The target is TusB, a sulfur transfer complex subunit from Gallibacterium: MLYTFANRQYDIQWLQQIFQQLTAQDMVLLWQDGVLLPLKYPTLFNQLAQYLLLENDVAARGIAPVLSKIATNAKCIDLSQTVQITEDYYPQINL

The starting design is a 65-residue minibinder: RPSYSVEIIPPGFEPTEEDEEEVARAARFAVRLFELMTSGELEVTFDFRSSDGRLRSVTIIVRRR

The site combines a helical face of the target (Trp14, Gln17, Ile18, Gln21), its N-terminal strand (Met1, Tyr3) and its C-terminal stretch, Tyr90 to Leu95. The binder's second strand runs along that stretch, with Thr45 and Asp47 pairing backbone to backbone with target Asn94 and Gln92. From the binder's first helix, Phe29 meets the target's strands, while Leu33 and Leu36 meet the helical face. All structures and effects on binding described here come from computational prediction, not from laboratory measurement.

## Candidate 1: Glu22Ser/Leu36Phe

Under Glu22Ser/Leu36Phe, the interface is predicted to become much weaker than in the parent, meaning the best design so far. Both edits are in the binder's first helix, where Glu22 grazes target Tyr90 and Leu36 rests against target Trp14 and Gln17. The variant cannot be placed reliably on the target, so there are no new contacts to interpret. The shorter, uncharged serine, the bulkier ring, or both could be responsible, and the starting design remains the parent.

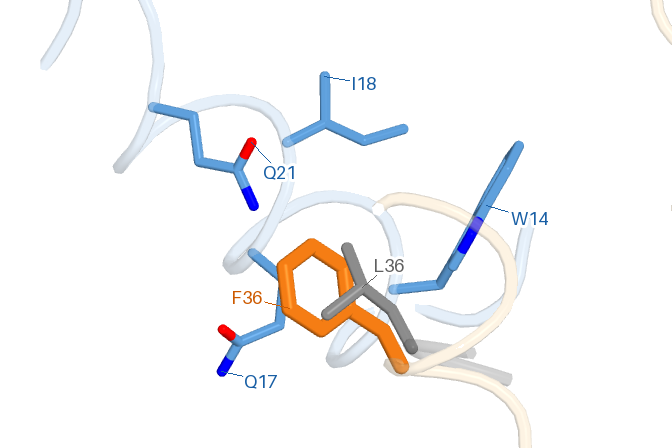
Leu36Phe is shown with the old side chain in gray, the new one in orange, and target Trp14, Gln17, Ile18 and Gln21 in blue. Here and below, any dashes link polar atoms that lie close in one sampled model; the text counts only contacts that most of the models share.

## Candidate 2: Glu22Val

With Glu22Val, the binder is expected to bind less readily. Valine makes no lasting contact where glutamate brushed target Tyr90, and binder Thr45 loses one of its hydrogen bonds to target Asn94. A beta-branched residue generally suits a helix less well than glutamate, so the cost may involve helix stability as well as reach or charge. The edit is dropped.

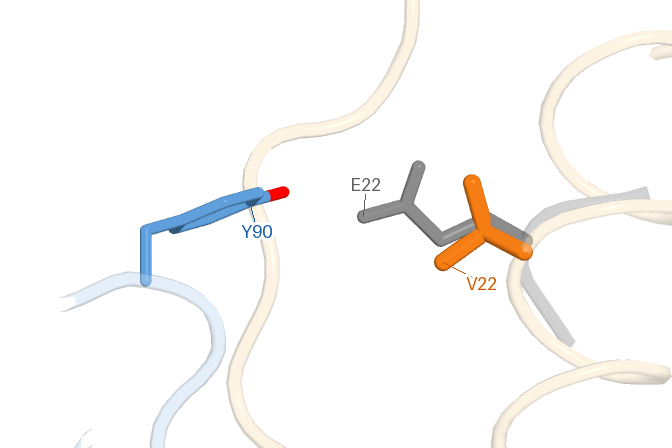
Glu22Val is shown beside target Tyr90.

## Candidate 3: Asp47Ile/Phe48Trp

In the Asp47Ile/Phe48Trp variant, predicted binding is stronger than in the parent. On the binder's second strand, Ile47 gives up aspartate's side-chain hydrogen bonds to target Gln92 and Asn94 but keeps the backbone pairing and packing with Gln92. Trp48 lies against target Tyr90, as phenylalanine did. Binder Thr45 loses the same hydrogen bond as in candidate 2, so that bond appears dispensable.

Isoleucine favors strand geometry and tryptophan offers a broader aromatic face, either of which could explain the gain. Both edits are carried forward.

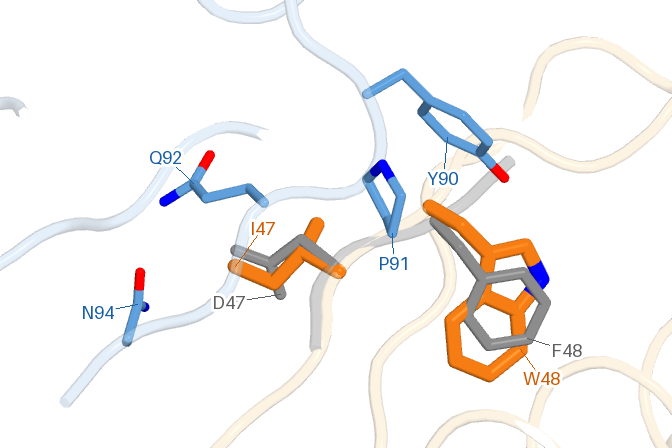
Asp47Ile/Phe48Trp is shown with target Tyr90, Pro91, Gln92 and Asn94.

## Candidate 4: Phe29Val

Taken alone, Phe29Val is predicted to bind about as tightly as the parent. The binder's phenylalanine spans target Met1, Tyr3 and Ile93, whereas valine reaches only Met1, and binder Val44 also loses touch with target Ile93. The contacts do not explain why this costs so little, but a ring seems unnecessary here. The parent keeps Phe29.

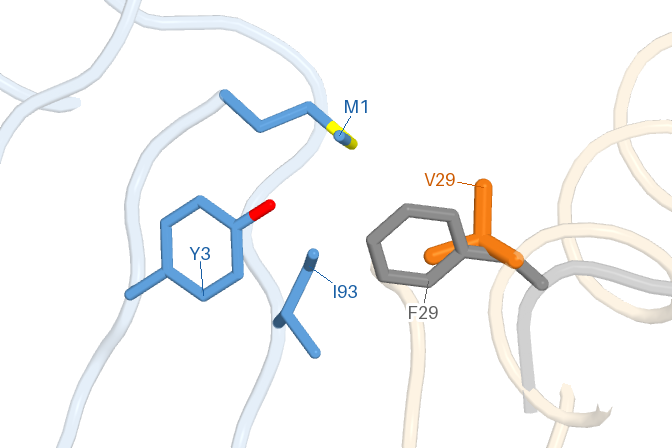
Phe29Val is shown with target Met1, Tyr3 and Ile93.

## Candidate 5: Ala26Leu

Under Ala26Leu, the modelled interface becomes much stronger. Alanine at this position in the binder's first helix has no consistent partner, while leucine just reaches target Pro91. Binder Arg49 also gains packing against target Tyr90.

These are modest changes for so large a gain. Leucine may help seat the helix and strand against the target's loop, though the contacts alone do not establish that. Leu26 joins the parent.

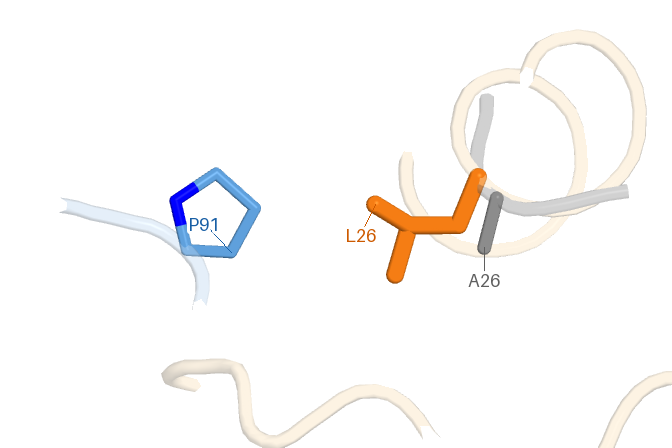
Ala26Leu is shown next to target Pro91.

## Candidate 6: Met37Ser

Carrying Met37Ser, the binder is predicted to engage the target less readily. This residue sits in the loop after the first helix, and both side chains touch target Trp14. Elsewhere, packing is lost between binder Phe29 and target Ile93, and between binder Arg49 and target Tyr90. A small polar serine probably covers the indole ring less well than a long nonpolar methionine, so Met37 stays.

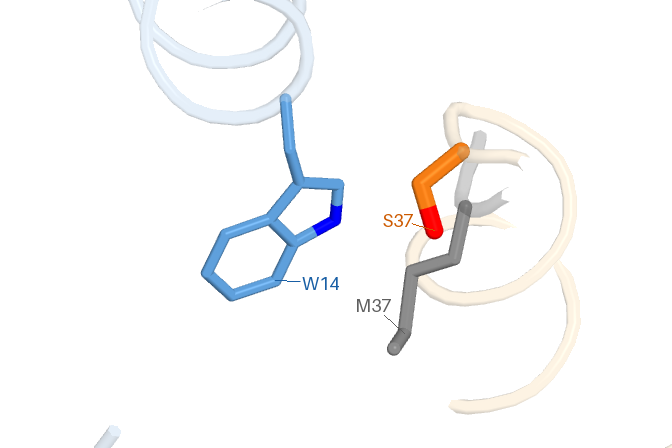
Met37Ser is shown against target Trp14.

## Candidate 7: Phe29Leu/Phe46Ala

In the Phe29Leu/Phe46Ala variant, computed binding is far weaker than in the parent, and no dependable bound arrangement emerges. In the parent, both rings contact target Met1 and Ile93, one from the helix and one from the second strand. Since binder position 29 tolerates valine, suspicion falls on removing the ring at 46, although that edit is not isolated. Neither is kept.

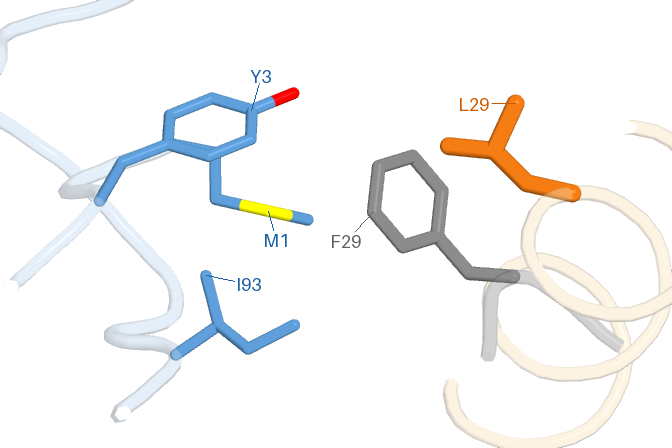
Phe29Leu is shown with target Met1, Tyr3 and Ile93, with the variant laid onto the parent's pose.

## Candidate 8: Phe29Ile/Leu36Gln/Phe46Asp

Taken as a set, Phe29Ile/Leu36Gln/Phe46Asp is expected to bind far less tightly than the parent. Its position on the target is uncertain, leaving only the old contacts as a guide. Aspartate puts a charge where binder Phe46 met the nonpolar target residues Met1 and Ile93, and glutamine replaces a leucine lying against target Gln17. Burying an unpaired charge is a plausible penalty, but the three effects cannot be separated. The parent is unchanged.

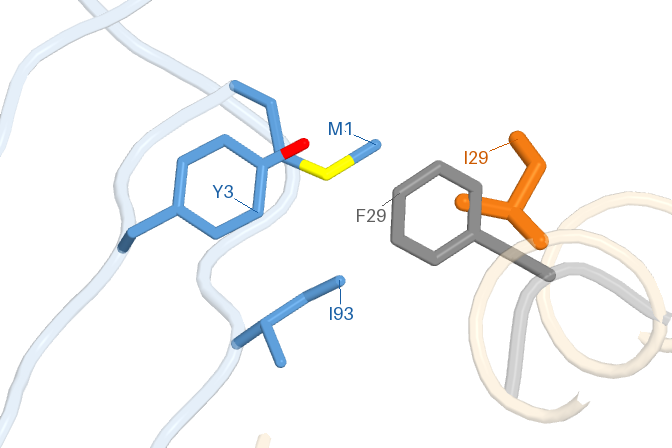
Phe29Ile is shown with target Met1, Tyr3 and Ile93.

## Candidate 9: Phe29Asp/Phe46Pro

Under Phe29Asp/Phe46Pro, the interface is predicted to weaken greatly, and the binder has no trustworthy placement. Both rings covering the target's Met1, Tyr3 and Ile93 patch are gone. Aspartate is a poor match for that surface, and proline, with its restricted backbone and missing amide hydrogen, may distort the binder's pairing strand. Both edits are discarded.

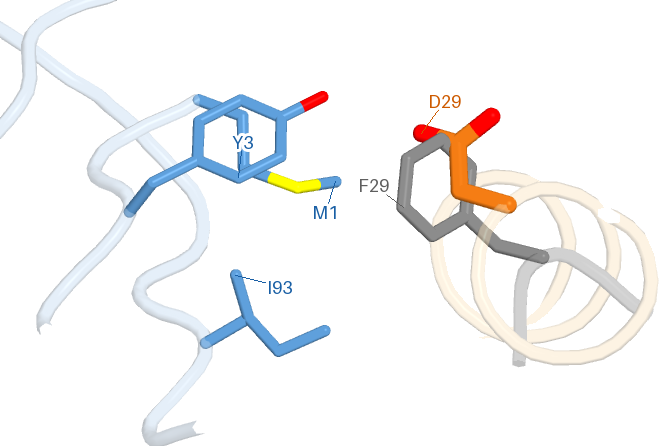
Phe29Asp is shown near target Met1, Tyr3 and Ile93, with the variant superimposed on the parent's pose.

## Candidate 10: Leu36Met

With Leu36Met, the binder is expected to bind about as before. In the current parent, Leu36 leans on target Gln17, and methionine reaches target Trp14 as well. Both side chains are nonpolar and comfortable in a helix, which may be why the swap makes little difference despite the added contact. The parent retains leucine.

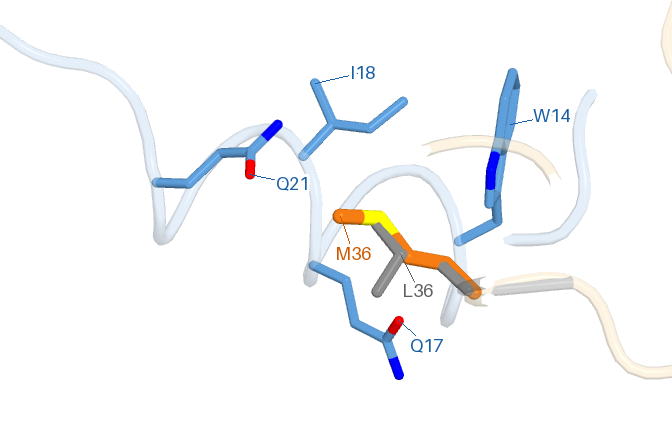
Leu36Met is shown with target Trp14, Gln17, Ile18 and Gln21.

## Candidate 11: Leu26Phe/Leu36Phe/Thr45Asp

In the Leu26Phe/Leu36Phe/Thr45Asp variant, modelled binding is weaker than in the parent. Locally, each edit adds contact. Binder Phe26 sits more fully on target Pro91, Phe36 spreads across target Trp14, Gln17 and Gln21, and Asp45 lies against target Asn94 while keeping its backbone pairing.

However, binder Arg49 loses both its hydrogen bond and its packing with target Tyr90. The new side chains may shift the binder enough to loosen that end of the strand. None is carried forward.

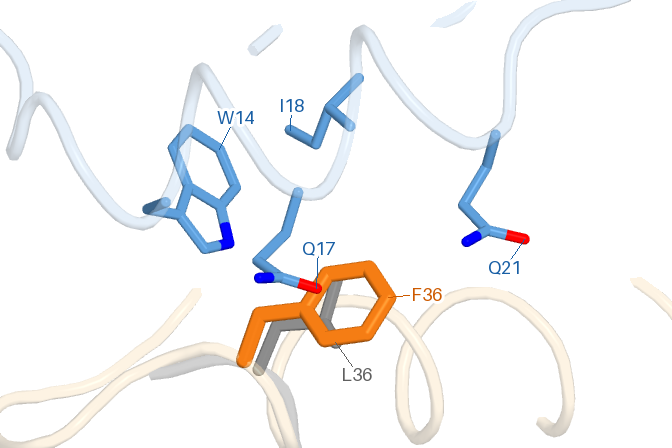
Leu36Phe is shown among target Trp14, Gln17, Ile18 and Gln21.

## Candidate 12: Phe46Ser/Trp48Met

Taken as a pair, Phe46Ser/Trp48Met is predicted to bind much less tightly than the parent, with no reliable bound structure. The binder's second strand loses the ring that covers target Met1 and Ile93, along with the one that skims target Tyr90. Every candidate replacing binder Phe46 has fared very poorly, which suggests that it is an anchor, though each also carries other edits. The parent stands.

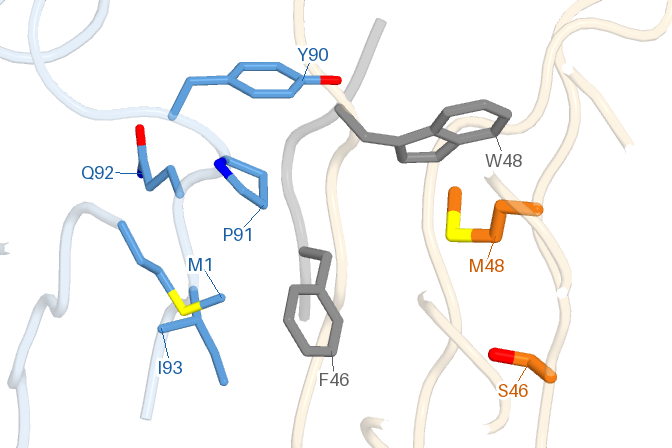
Phe46Ser/Trp48Met is overlaid on the parent's pose, with target Met1, Tyr90, Pro91, Gln92 and Ile93.

## Candidate 13: Phe29Val/Leu36Met/Val44Ala

Under Phe29Val/Leu36Met/Val44Ala, the predicted interface becomes stronger. Binder Val29 touches only target Met1, while Met36 keeps target Gln17 and adds Ile18. On the second strand, Ala44 holds on to target Ile93 but gives up Leu95, which binder Leu33 now contacts.

The edits at 29 and 36 were each roughly neutral alone, so the gain could come from Val44Ala or from the combination. Smaller side chains at 29 and 44 may let the helix settle differently against the target. All three edits enter the parent.

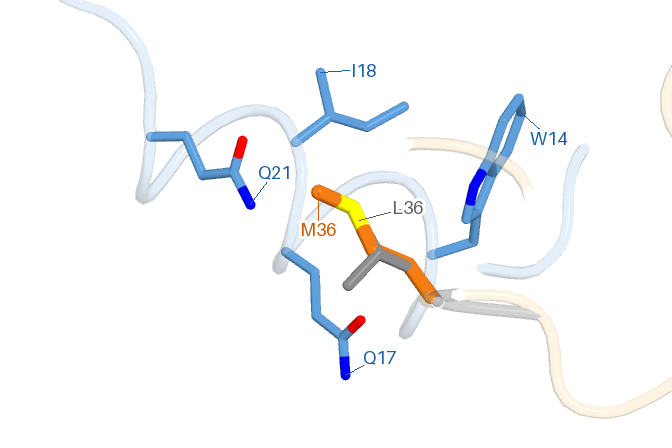
Leu36Met is shown facing target Trp14, Gln17, Ile18 and Gln21.

## Candidate 14: Glu17Ala/Met37Ser/Leu55Trp

Given Glu17Ala/Met37Ser/Leu55Trp, the binder is expected to bind far less readily. Binder positions 17, in the first helix, and 55, in the third strand, have no persistent target contact before or after, and Ser37 still meets target Trp14. Binder Leu33 loses target Leu95, and binder Arg49 loses its hydrogen bond to target Tyr90. Met37Ser was already unfavorable alone, and the other edits may add a cost through the binder's own fold. The set is dropped.

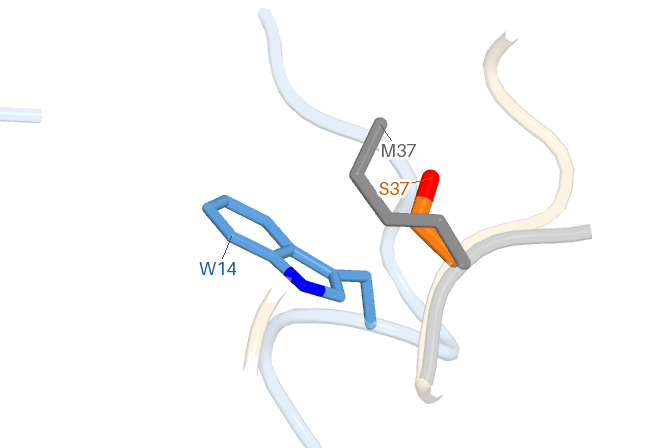
Met37Ser is shown beside target Trp14.

## Candidate 15: Glu22Val

Taken alone on the current parent, Glu22Val is predicted to bind much less tightly. The light contact with target Tyr90 disappears again, and this time binder Leu33 parts from target Leu95. Losses on two backgrounds suggest that glutamate matters more than its slight contact implies, or that valine sits poorly in this helix. Glu22 stays.

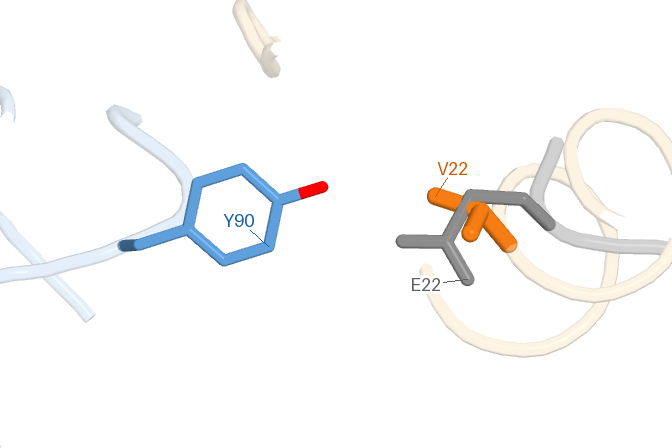
Glu22Val is shown with target Tyr90.

## Candidate 16: Thr38Pro

Under Thr38Pro, the computed interface becomes weaker. Threonine in this binder loop has no regular target partner, whereas proline meets target Asp11. In exchange, binder Leu33 loses target Leu95 and binder Arg49 loses its hydrogen bond to target Tyr90. Proline may constrain the loop in a way that disturbs the fit farther along, and the edit is not kept.

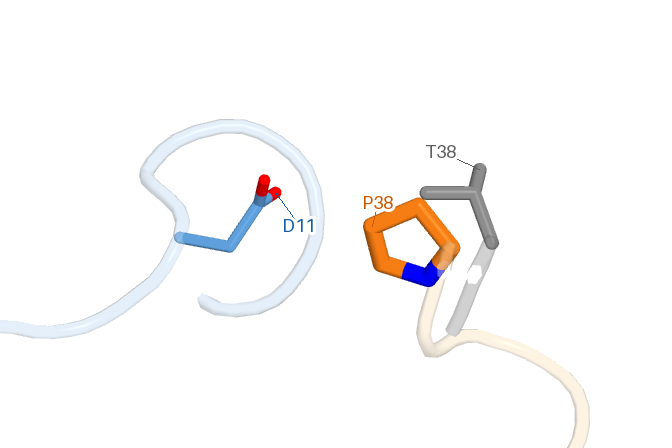
Thr38Pro is shown next to target Asp11.

## What this target wants

The best design overall is candidate 13, which carries Ala26Leu/Phe29Val/Leu36Met/Val44Ala/Asp47Ile/Phe48Trp relative to the start: RPSYSVEIIPPGFEPTEEDEEEVARLARVAVRLFEMMTSGELEATFIWRSSDGRLRSVTIIVRRR

It is predicted to bind far better than the starting design, and its interface is modelled with confidence.

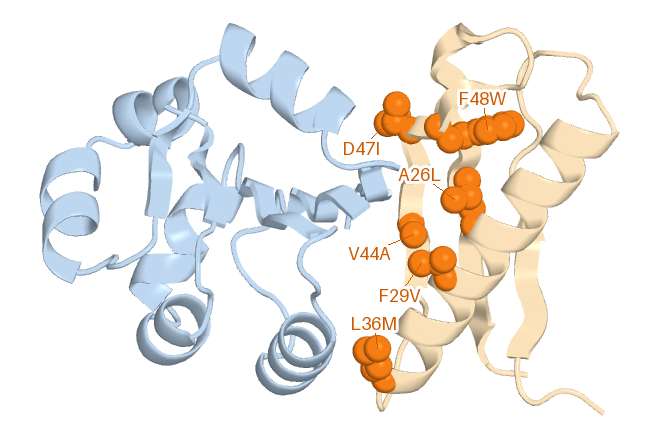
The final complex is shown with the target in pale blue, the binder in pale orange, and side chains that differ from the start as orange spheres.

The predictions favor a binder strand paired with the target's C-terminal stretch, through backbone hydrogen bonds from Thr45 to target Asn94, Ile47 to target Gln92 and Arg49 to target Tyr90. Along that strand they favor keeping Phe46 over target Ile93, and they prefer isoleucine at 47 together with tryptophan at 48.

On the binder's helix, the clearest single gain is leucine at 26, beside target Pro91. Smaller nonpolar residues at binder positions 29 and 44 do well in combination with methionine at 36. The target's helical face takes nonpolar cover, with binder Leu33 and Met36 on target Ile18, and binder Met37 and Leu42 on target Trp14.

In the binder, the predictions disfavor valine at 22, serine at 37, proline at 38 and every tested combination that removes Phe46 or puts phenylalanine at 36. Extra local contact does not ensure better predicted binding, particularly when binder Arg49 loses its hold on target Tyr90.